Interviewer: The target is a response regulator from Oligoflexus.

Its sequence: MNILICEDDEDLASMLAEKFLDYFDDSVCTLVANGDLAAKELDATAYDFINLDMNVPGMKGHQIIRHVRDGQGPNRRTPIILLSAEVDDSTEEFANQAVVKIHKPVHMEKLLEIAAVMTNTFPKAME

The starting antibody Fv: VH: EVQLVESGGGLVKPGGSLKLSCAASGFTFSSFYMSWVRQTPEKRLEWVAMINQGGSSTYYPDSVKGRFTISRDNAKNTLYLQMSSLRSEDTAMYYCARFAGFQALDYWGQGTLVTVSA VL: DIQMTQSPASQSASLGESVTITCLASQTIELILAWYQQKPGKSPQLLIYAASNLADGVPSRFSGSGSGTKFSFKISSLQAEDFVSYYCQQYLGRSFTFGGGTKLEIK

In silico complex, binder last:
Amino acid sequence: MNILICEDDEDLASMLAEKFLDYFDDSVCTLVANGDLAAKELDATAYDFINLDMNVPGMKGHQIIRHVRDGQGPNRRTPIILLSAEVDDSTEEFANQAVVKIHKPVHMEKLLEIAAVMTNTFPKAME
Amino acid sequence: EVQLVESGGGLVKPGGSLKLSCAASGFTFSSFYMSWVRQTPEKRLEWVAMINQGGSSTYYPDSVKGRFTISRDNAKNTLYLQMSSLRSEDTAMYYCARFAGFQALDYWGQGTLVTVSA
Amino acid sequence: DIQMTQSPASQSASLGESVTITCLASQTIELILAWYQQKPGKSPQLLIYAASNLADGVPSRFSGSGSGTKFSFKISSLQAEDFVSYYCQQYLGRSFTFGGGTKLEIK
């Protein structure tokens, strides 16, 4: 499973990568700290799953989503989790776009369960 | 067109066993988690089993754990449910369903009826 | 296990009206909730996934909303074929549970 993480908080980015790598067998994480770099990476490489922070340097999370969904690149349909500190619970913004918005603080167990559902990929040993 | 066709239902006595089959066509069977869901005479829907793409991981609710076994043969595009130690409360219409992750249980078969009666 | 409480168990309405069906989860399921329609003698059919996303081919008069523990399903401008049964289902994790169902009846 090929995962892109766009997050400028180094501690959170490292935690996300560690948790995804441990949870999903044979996974690979690519980390970027800048939205413009994320958009370039998403135009060039197909991913199975994308974890975006709303507020990063350069292109913001919602702008990255629109860039990817409106373009002709390999990630037009790739599942996205968007992490946001905003308490606005509007879900209609990303309806039918395979996007789940999660409010910070992040509960890692729930994040991993949502990622598993969105990618239809579950860990082997949950007992 | 995605199709799921269940078979193997019937009348069985309490304590008995029965094996259900579900023939899949119109999609890459080995790429999907598969599930069994039953509907009781009272019309309640109850999930009873799930299996991953390769068949190496299986999941059950406590109500059937140890009595039911889900399995699959990807070469034959077939899903199975082995039921043992059957009880009257296991009487239901048994549906085969495809689990599409974020898109939930997106295709269901027509069902096969299991009746457990003395 | 996550319990789903669906209400009402039955609802009467007239053609052209709107109805709302509610599901409550015993713990947060985020957005991971589906709605199904079941016509008499048929298997369930997916209408809505992830709380608010219409499955392919589902008419726009059907809608879903909610997150966390409270979810709503609405049918606007009821048509004759809509007077059937509806079920919600949580599918977070690998332990699925369904609501008790709602039978919609024509007045």

Designer: All structures and binding effects here are computed rather than measured, and may be mistaken.

Interviewer: Numbering sequentially along each chain, what do light T28V and light I32V together do to binding?

Designer: Predicted binding becomes weaker, so the starting design stays. Light Val28 gains a backbone hydrogen bond to target Lys110, but in the same loop, CDR-L1, light Val32 only grazes target Ile114 and Val117. The longer isoleucine rests against Val117, so shortening it may loosen a hydrophobic contact.

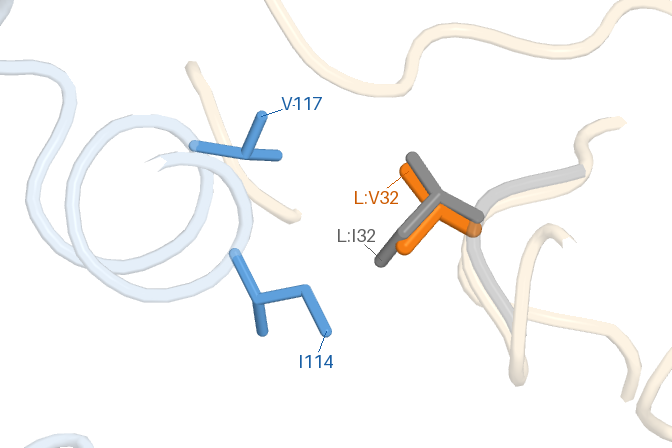
Light I32V near target Ile114 and Val117, with the old side chain gray, the new one orange and target residues blue. Dashes in these pictures mark polar contacts in a single prediction; the text follows the consensus of the predictions, so the two can differ.

Interviewer: With heavy F99L and heavy F102Y, does the binder become less sticky?

Designer: Yes, far less in the prediction, and no reliable pose emerges. Both positions are in CDR-H3. Heavy Phe99 originally lies against target Phe122, while heavy Phe102 sits on target Ala98, Val100 and Met118. Losing a ring or bringing a hydroxyl into that greasy patch could each be costly.

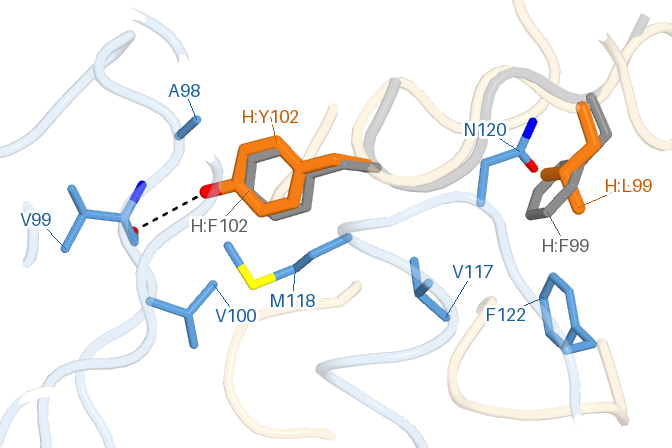
Heavy F102Y and F99L with target Ala98, Val100, Met118 and Phe122.

Interviewer: Would light T28V alone leave binding unaffected?

Designer: Yes, essentially unaffected in the model, so it is not kept. Threonine skims target Lys110, and the similarly sized valine makes a backbone hydrogen bond to it without evident benefit. That points to light I32V as the likelier liability in the earlier pair.

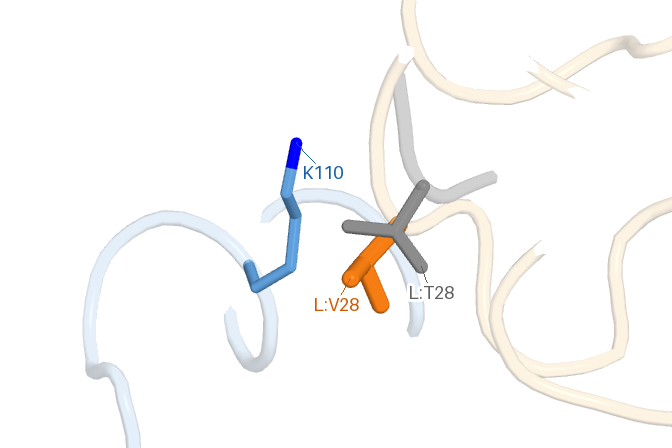
Light T28V beside target Lys110.

Interviewer: Should I expect light L31Q with light N53S to boost binding?

Designer: Yes, a boost is predicted, and this becomes the running best. Light Gln31 keeps leucine's contacts with target Thr91 and Val100, and adds a hydrogen bond to the backbone of target Lys101. In CDR-L2, light Ser53 preserves asparagine's contact and hydrogen bond with target Asn96. Light Glu30 also reaches target Ile102, and the light Leu54 backbone bonds to Asn96. An amide pairing with a strand's backbone is a plausible gain, though neither replacement is isolated.

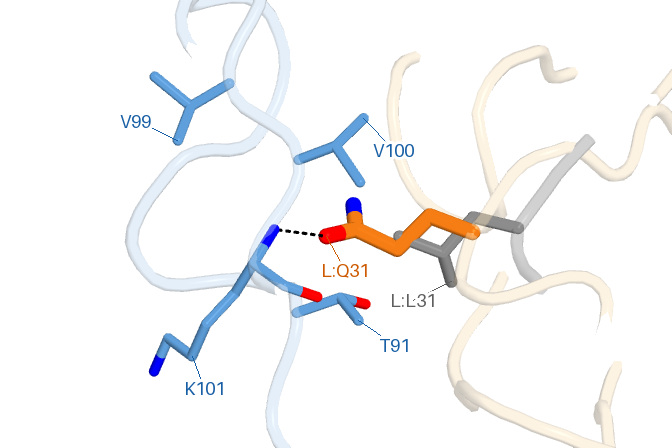
Light L31Q with target Thr91, Val100 and Lys101.

Interviewer: I need a binder at least as good as the running best. Does heavy F32Y clear that bar?

Designer: Yes, it is predicted to match it, and the running best stays. Neither ring makes lasting target contact from this CDR-H1 position, so the added hydroxyl presumably has little to do.

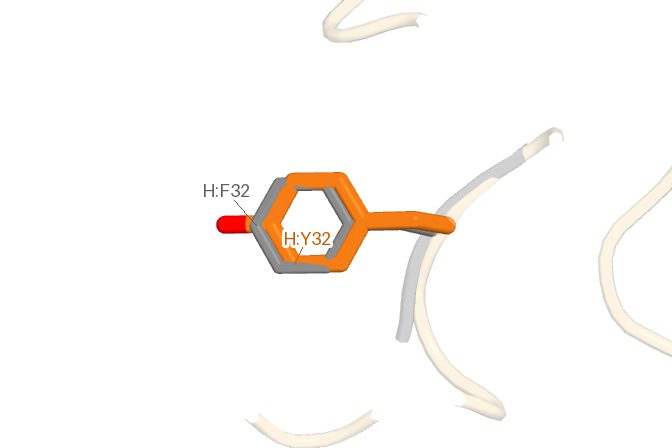
Heavy F32Y, with no target residue close enough to be drawn.

Interviewer: Is binding better after heavy A100S and heavy G101S, or not?

Designer: It is predicted to be much worse, with no dependable pose. In the running best, these CDR-H3 residues lie lightly against target Asn120, and the glycine also brushes target Val117. The serines may crowd that approach or alter the loop's shape, but there are no new contacts to confirm it.

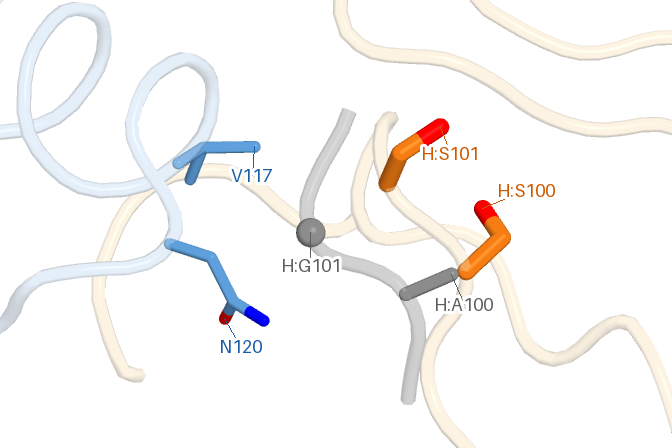
Heavy G101S and A100S laid onto the earlier design's pose, near target Val117 and Asn120.

Interviewer: What consequence does pairing light T28V with light L54Y have?

Designer: Predicted binding becomes stronger, and both join the running best. Light Val28 again makes its backbone bond to target Lys110, and light Tyr54 keeps leucine's backbone bond to target Asn96. Since T28V alone was neutral on the starting design, the tyrosine may matter more, but the contacts do not show why.

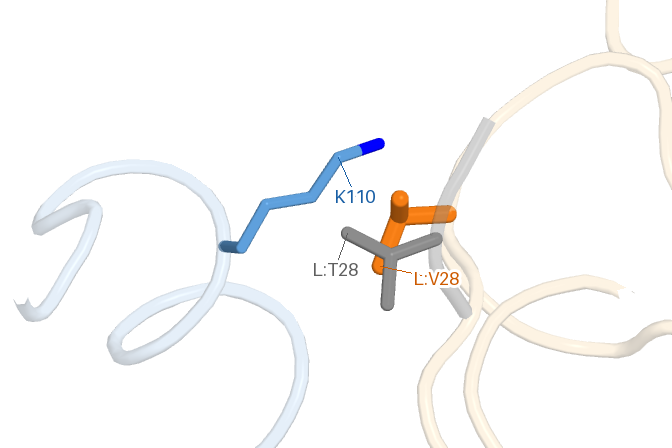
Light T28V next to target Lys110.

Interviewer: Does heavy Y33W make the binder less sticky?

Designer: No, it is modelled as about equally sticky, and the tyrosine stays. Heavy Tyr33, in CDR-H1, touches target Asn120 and Phe122 and hydrogen bonds to the Phe122 backbone. Tryptophan retains only the packing against Phe122, which suggests the hydrogen bond is dispensable.

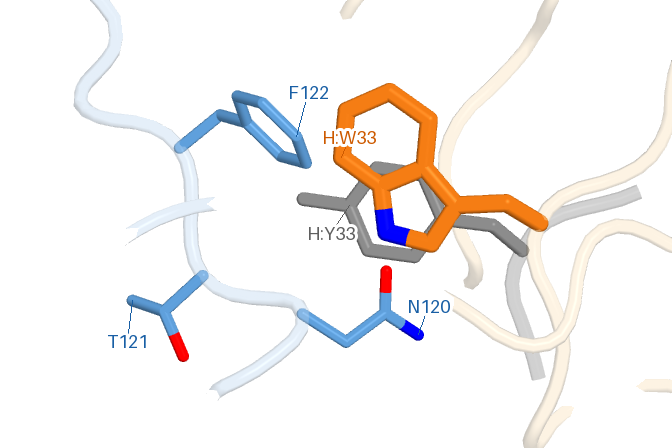
Heavy Y33W with target Asn120, Thr121 and Phe122.

Interviewer: Is it true that light S52Y with light L92W would leave binding unaffected?

Designer: No, predicted binding drops, so neither is kept. Light Tyr52 trades serine's contact with target Glu92 for target Thr91, Phe94 and Ala95. In CDR-L3, light Trp92 keeps target Ile114 but exchanges Glu113 for Lys110. Meanwhile light Val28 and light Tyr49 lose hydrogen bonds, and light Gln31 leaves target Thr91. The bulky rings may be displacing their neighbours.

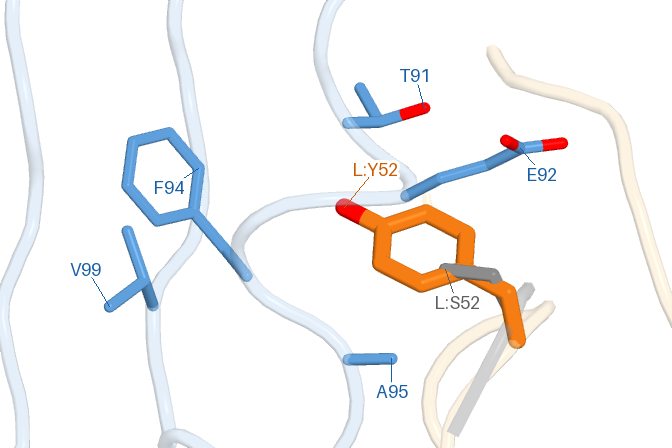
Light S52Y with target Thr91, Glu92, Phe94 and Ala95.

Interviewer: Should I expect a boost from heavy Y33I?

Designer: Yes, the model favors it, and it becomes the running best. Isoleucine gives up tyrosine's hydrogen bond and its contact with target Asn120, but still meets target Phe122. Heavy Met50 and Asn52 now touch that ring as heavy Phe99 leaves it, and heavy Gln53 bonds to the Asn120 backbone. Since tryptophan brought no gain, I infer that a smaller hydrophobic side chain lets CDR-H2 close around Phe122.

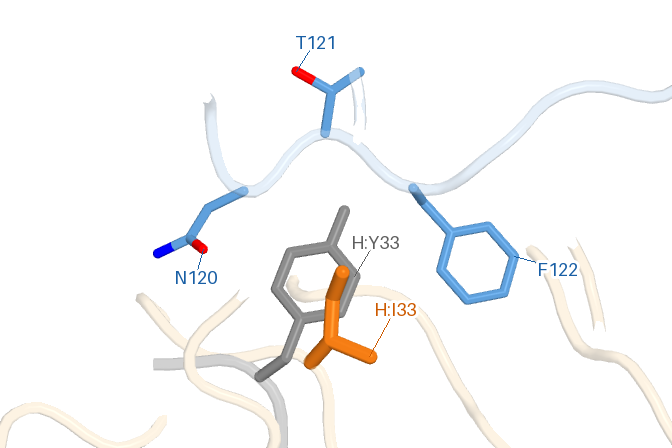
Heavy Y33I with target Asn120, Thr121 and Phe122.

Interviewer: Does the variant with heavy Y59P and light S53G at least match the running best?

Designer: No, it falls far short in the prediction. Heavy Tyr59, in CDR-H2, covers target Phe122 and Pro123 and bonds to the Pro123 backbone, whereas proline keeps only Phe122. Light Gly53 loses serine's hydrogen bond and most of its contact with target Asn96. Light Arg94 picks up a bond to Pro123, apparently too little to offset losses on both chains.

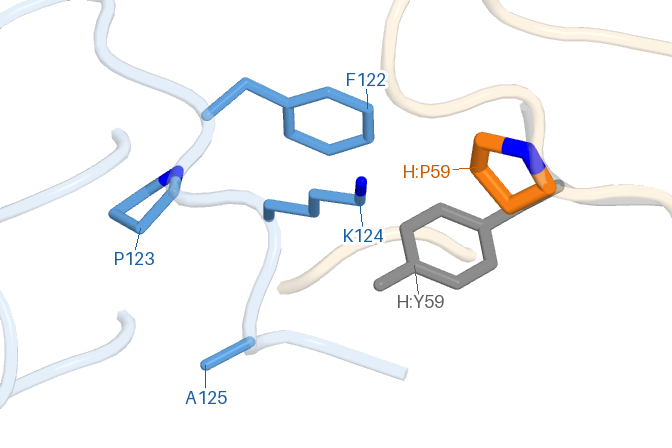
Heavy Y59P with target Phe122, Pro123, Lys124 and Ala125.

Interviewer: Is binding better after heavy F102R and light Y54L?

Designer: No, it is computed to be worse, and both are dropped. Heavy Arg102 keeps the backbone pairing with target Val117 and contacts with Ala98 and Met118, but loses Val100. A charged group probably suits this hydrophobic patch poorly. Light Leu54 also loses the backbone bond to target Asn96, so the cost may be shared.

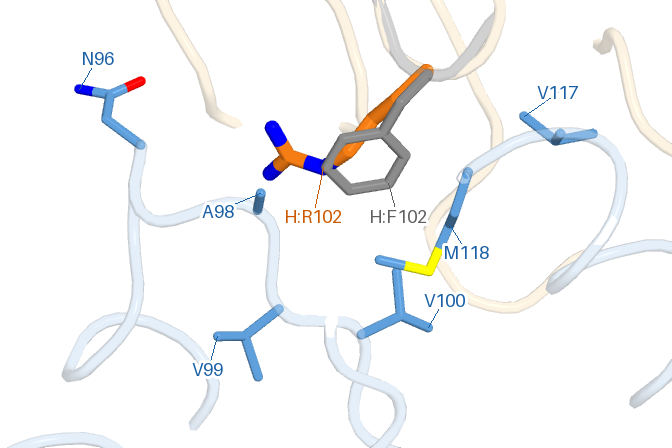
Heavy F102R with target Ala98, Val100, Val117 and Met118.

Interviewer: What happens to binding with heavy I51V and light L92I?

Designer: Predicted binding is about unchanged, and the running best stays. Heavy position 51 only grazes target Phe122 with either residue. Light Ile92 keeps leucine's contacts with target Glu113 and Ile114 and adds Lys110, so this helix face seems to accept either aliphatic shape.

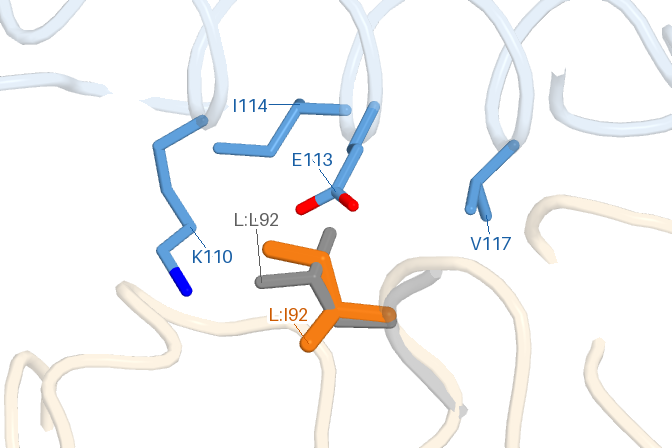
Light L92I with target Lys110, Glu113 and Ile114.

Interviewer: With heavy S57P and heavy Y59H, is the binder less sticky?

Designer: Yes, less sticky in the model, so neither is carried forward. Heavy Pro57 meets target Lys124 where serine met Phe122, and heavy His59 holds none of tyrosine's contacts. Heavy Met50 and Asn52 also leave Phe122, although heavy Phe99 and light Arg94 move onto it. The CDR-H2 enclosure seems to come apart, and either replacement could be responsible.

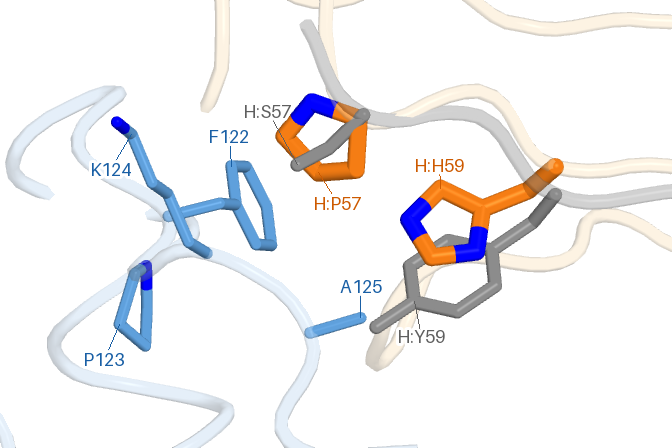
Heavy Y59H and S57P with target Phe122, Pro123 and Lys124.

Interviewer: Would light Y91F with light L92Y leave binding as it is?

Designer: No, a large drop is predicted, and both are discarded. Light Phe91 scarcely reaches target Val117, on which tyrosine rests. Light Tyr92 exchanges target Glu113 for Lys110, as tryptophan did, and light Val28 again loses its hydrogen bond. Heavy Tyr59 and light Arg94 also stop packing against target Pro123, despite new contacts elsewhere. A ring at light 92 may shift the fit, but the missing hydroxyl at light 91 could matter too.

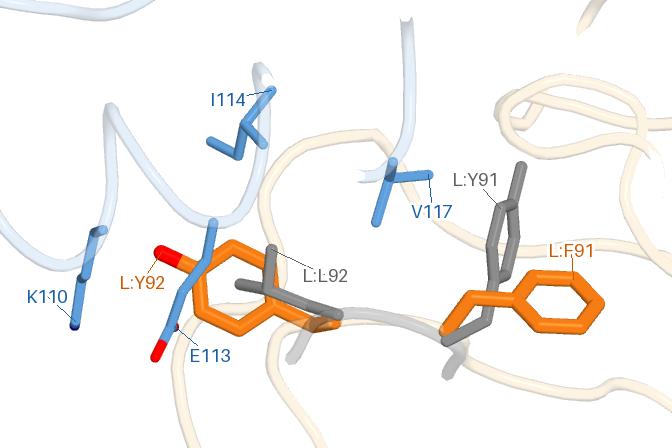
Light L92Y and Y91F with target Lys110, Glu113, Ile114 and Val117.

Interviewer: Should I expect heavy N52R with heavy G101V to boost binding?

Designer: No, expect a steep decline according to the model. Heavy Arg52 still touches target Phe122, as asparagine does. Heavy Val101 presses against target Val117 and Asn120 but loses glycine's backbone bond to Asn120. Heavy Ser57 leaves Phe122, and heavy Tyr59 stops packing against target Pro123. Both variants that replace heavy Gly101 fare badly, hinting at little room there, though each carries another change.

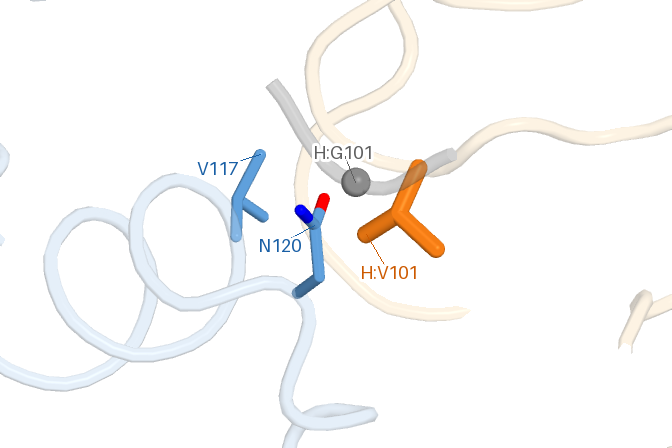
Heavy G101V with target Val117 and Asn120.

Interviewer: Which design is best overall?

Designer: The one carrying heavy Y33I with light T28V, L31Q, N53S and L54Y. It is predicted to bind far better than the starting design, with a confidently modelled interface.

Its sequence: VH: EVQLVESGGGLVKPGGSLKLSCAASGFTFSSFIMSWVRQTPEKRLEWVAMINQGGSSTYYPDSVKGRFTISRDNAKNTLYLQMSSLRSEDTAMYYCARFAGFQALDYWGQGTLVTVSA VL: DIQMTQSPASQSASLGESVTITCLASQVIEQILAWYQQKPGKSPQLLIYAASSYADGVPSRFSGSGSGTKFSFKISSLQAEDFVSYYCQQYLGRSFTFGGGTKLEIK

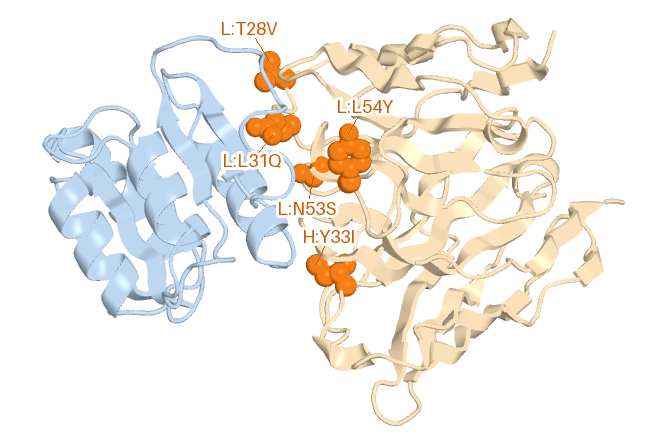
The final complex, with the target pale blue, the binder pale orange and side chains that differ from the start as orange spheres.

Interviewer: What does this target want from a binder?

Designer: The predictions favor enclosing target Phe122, with a compact hydrophobic residue at heavy 33 leaving room for heavy Met50, Asn52 and Ser57, and with heavy Tyr59 reaching on to target Pro123. They favor phenylalanine at heavy 102 against target Ala98, Val100 and Met118, with glycine before it. Along the target helix bearing Ile114 and Val117, they favor light Ile32, light Tyr91 and leucine or isoleucine at light 92.

Polar side chains seem useful where they reach target backbone, as light Gln31 does at Lys101 and light Ser53 at Asn96. Light Tyr54 is worth keeping, although its role is unexplained.

The predictions discourage polar or charged additions at heavy 102, any side chain at heavy 101, prolines at heavy 57 or 59, large rings at light 52 or 92, and trimming light 32 or removing the side chain at light 53. Those warnings come from paired replacements, so each individual penalty remains an inference.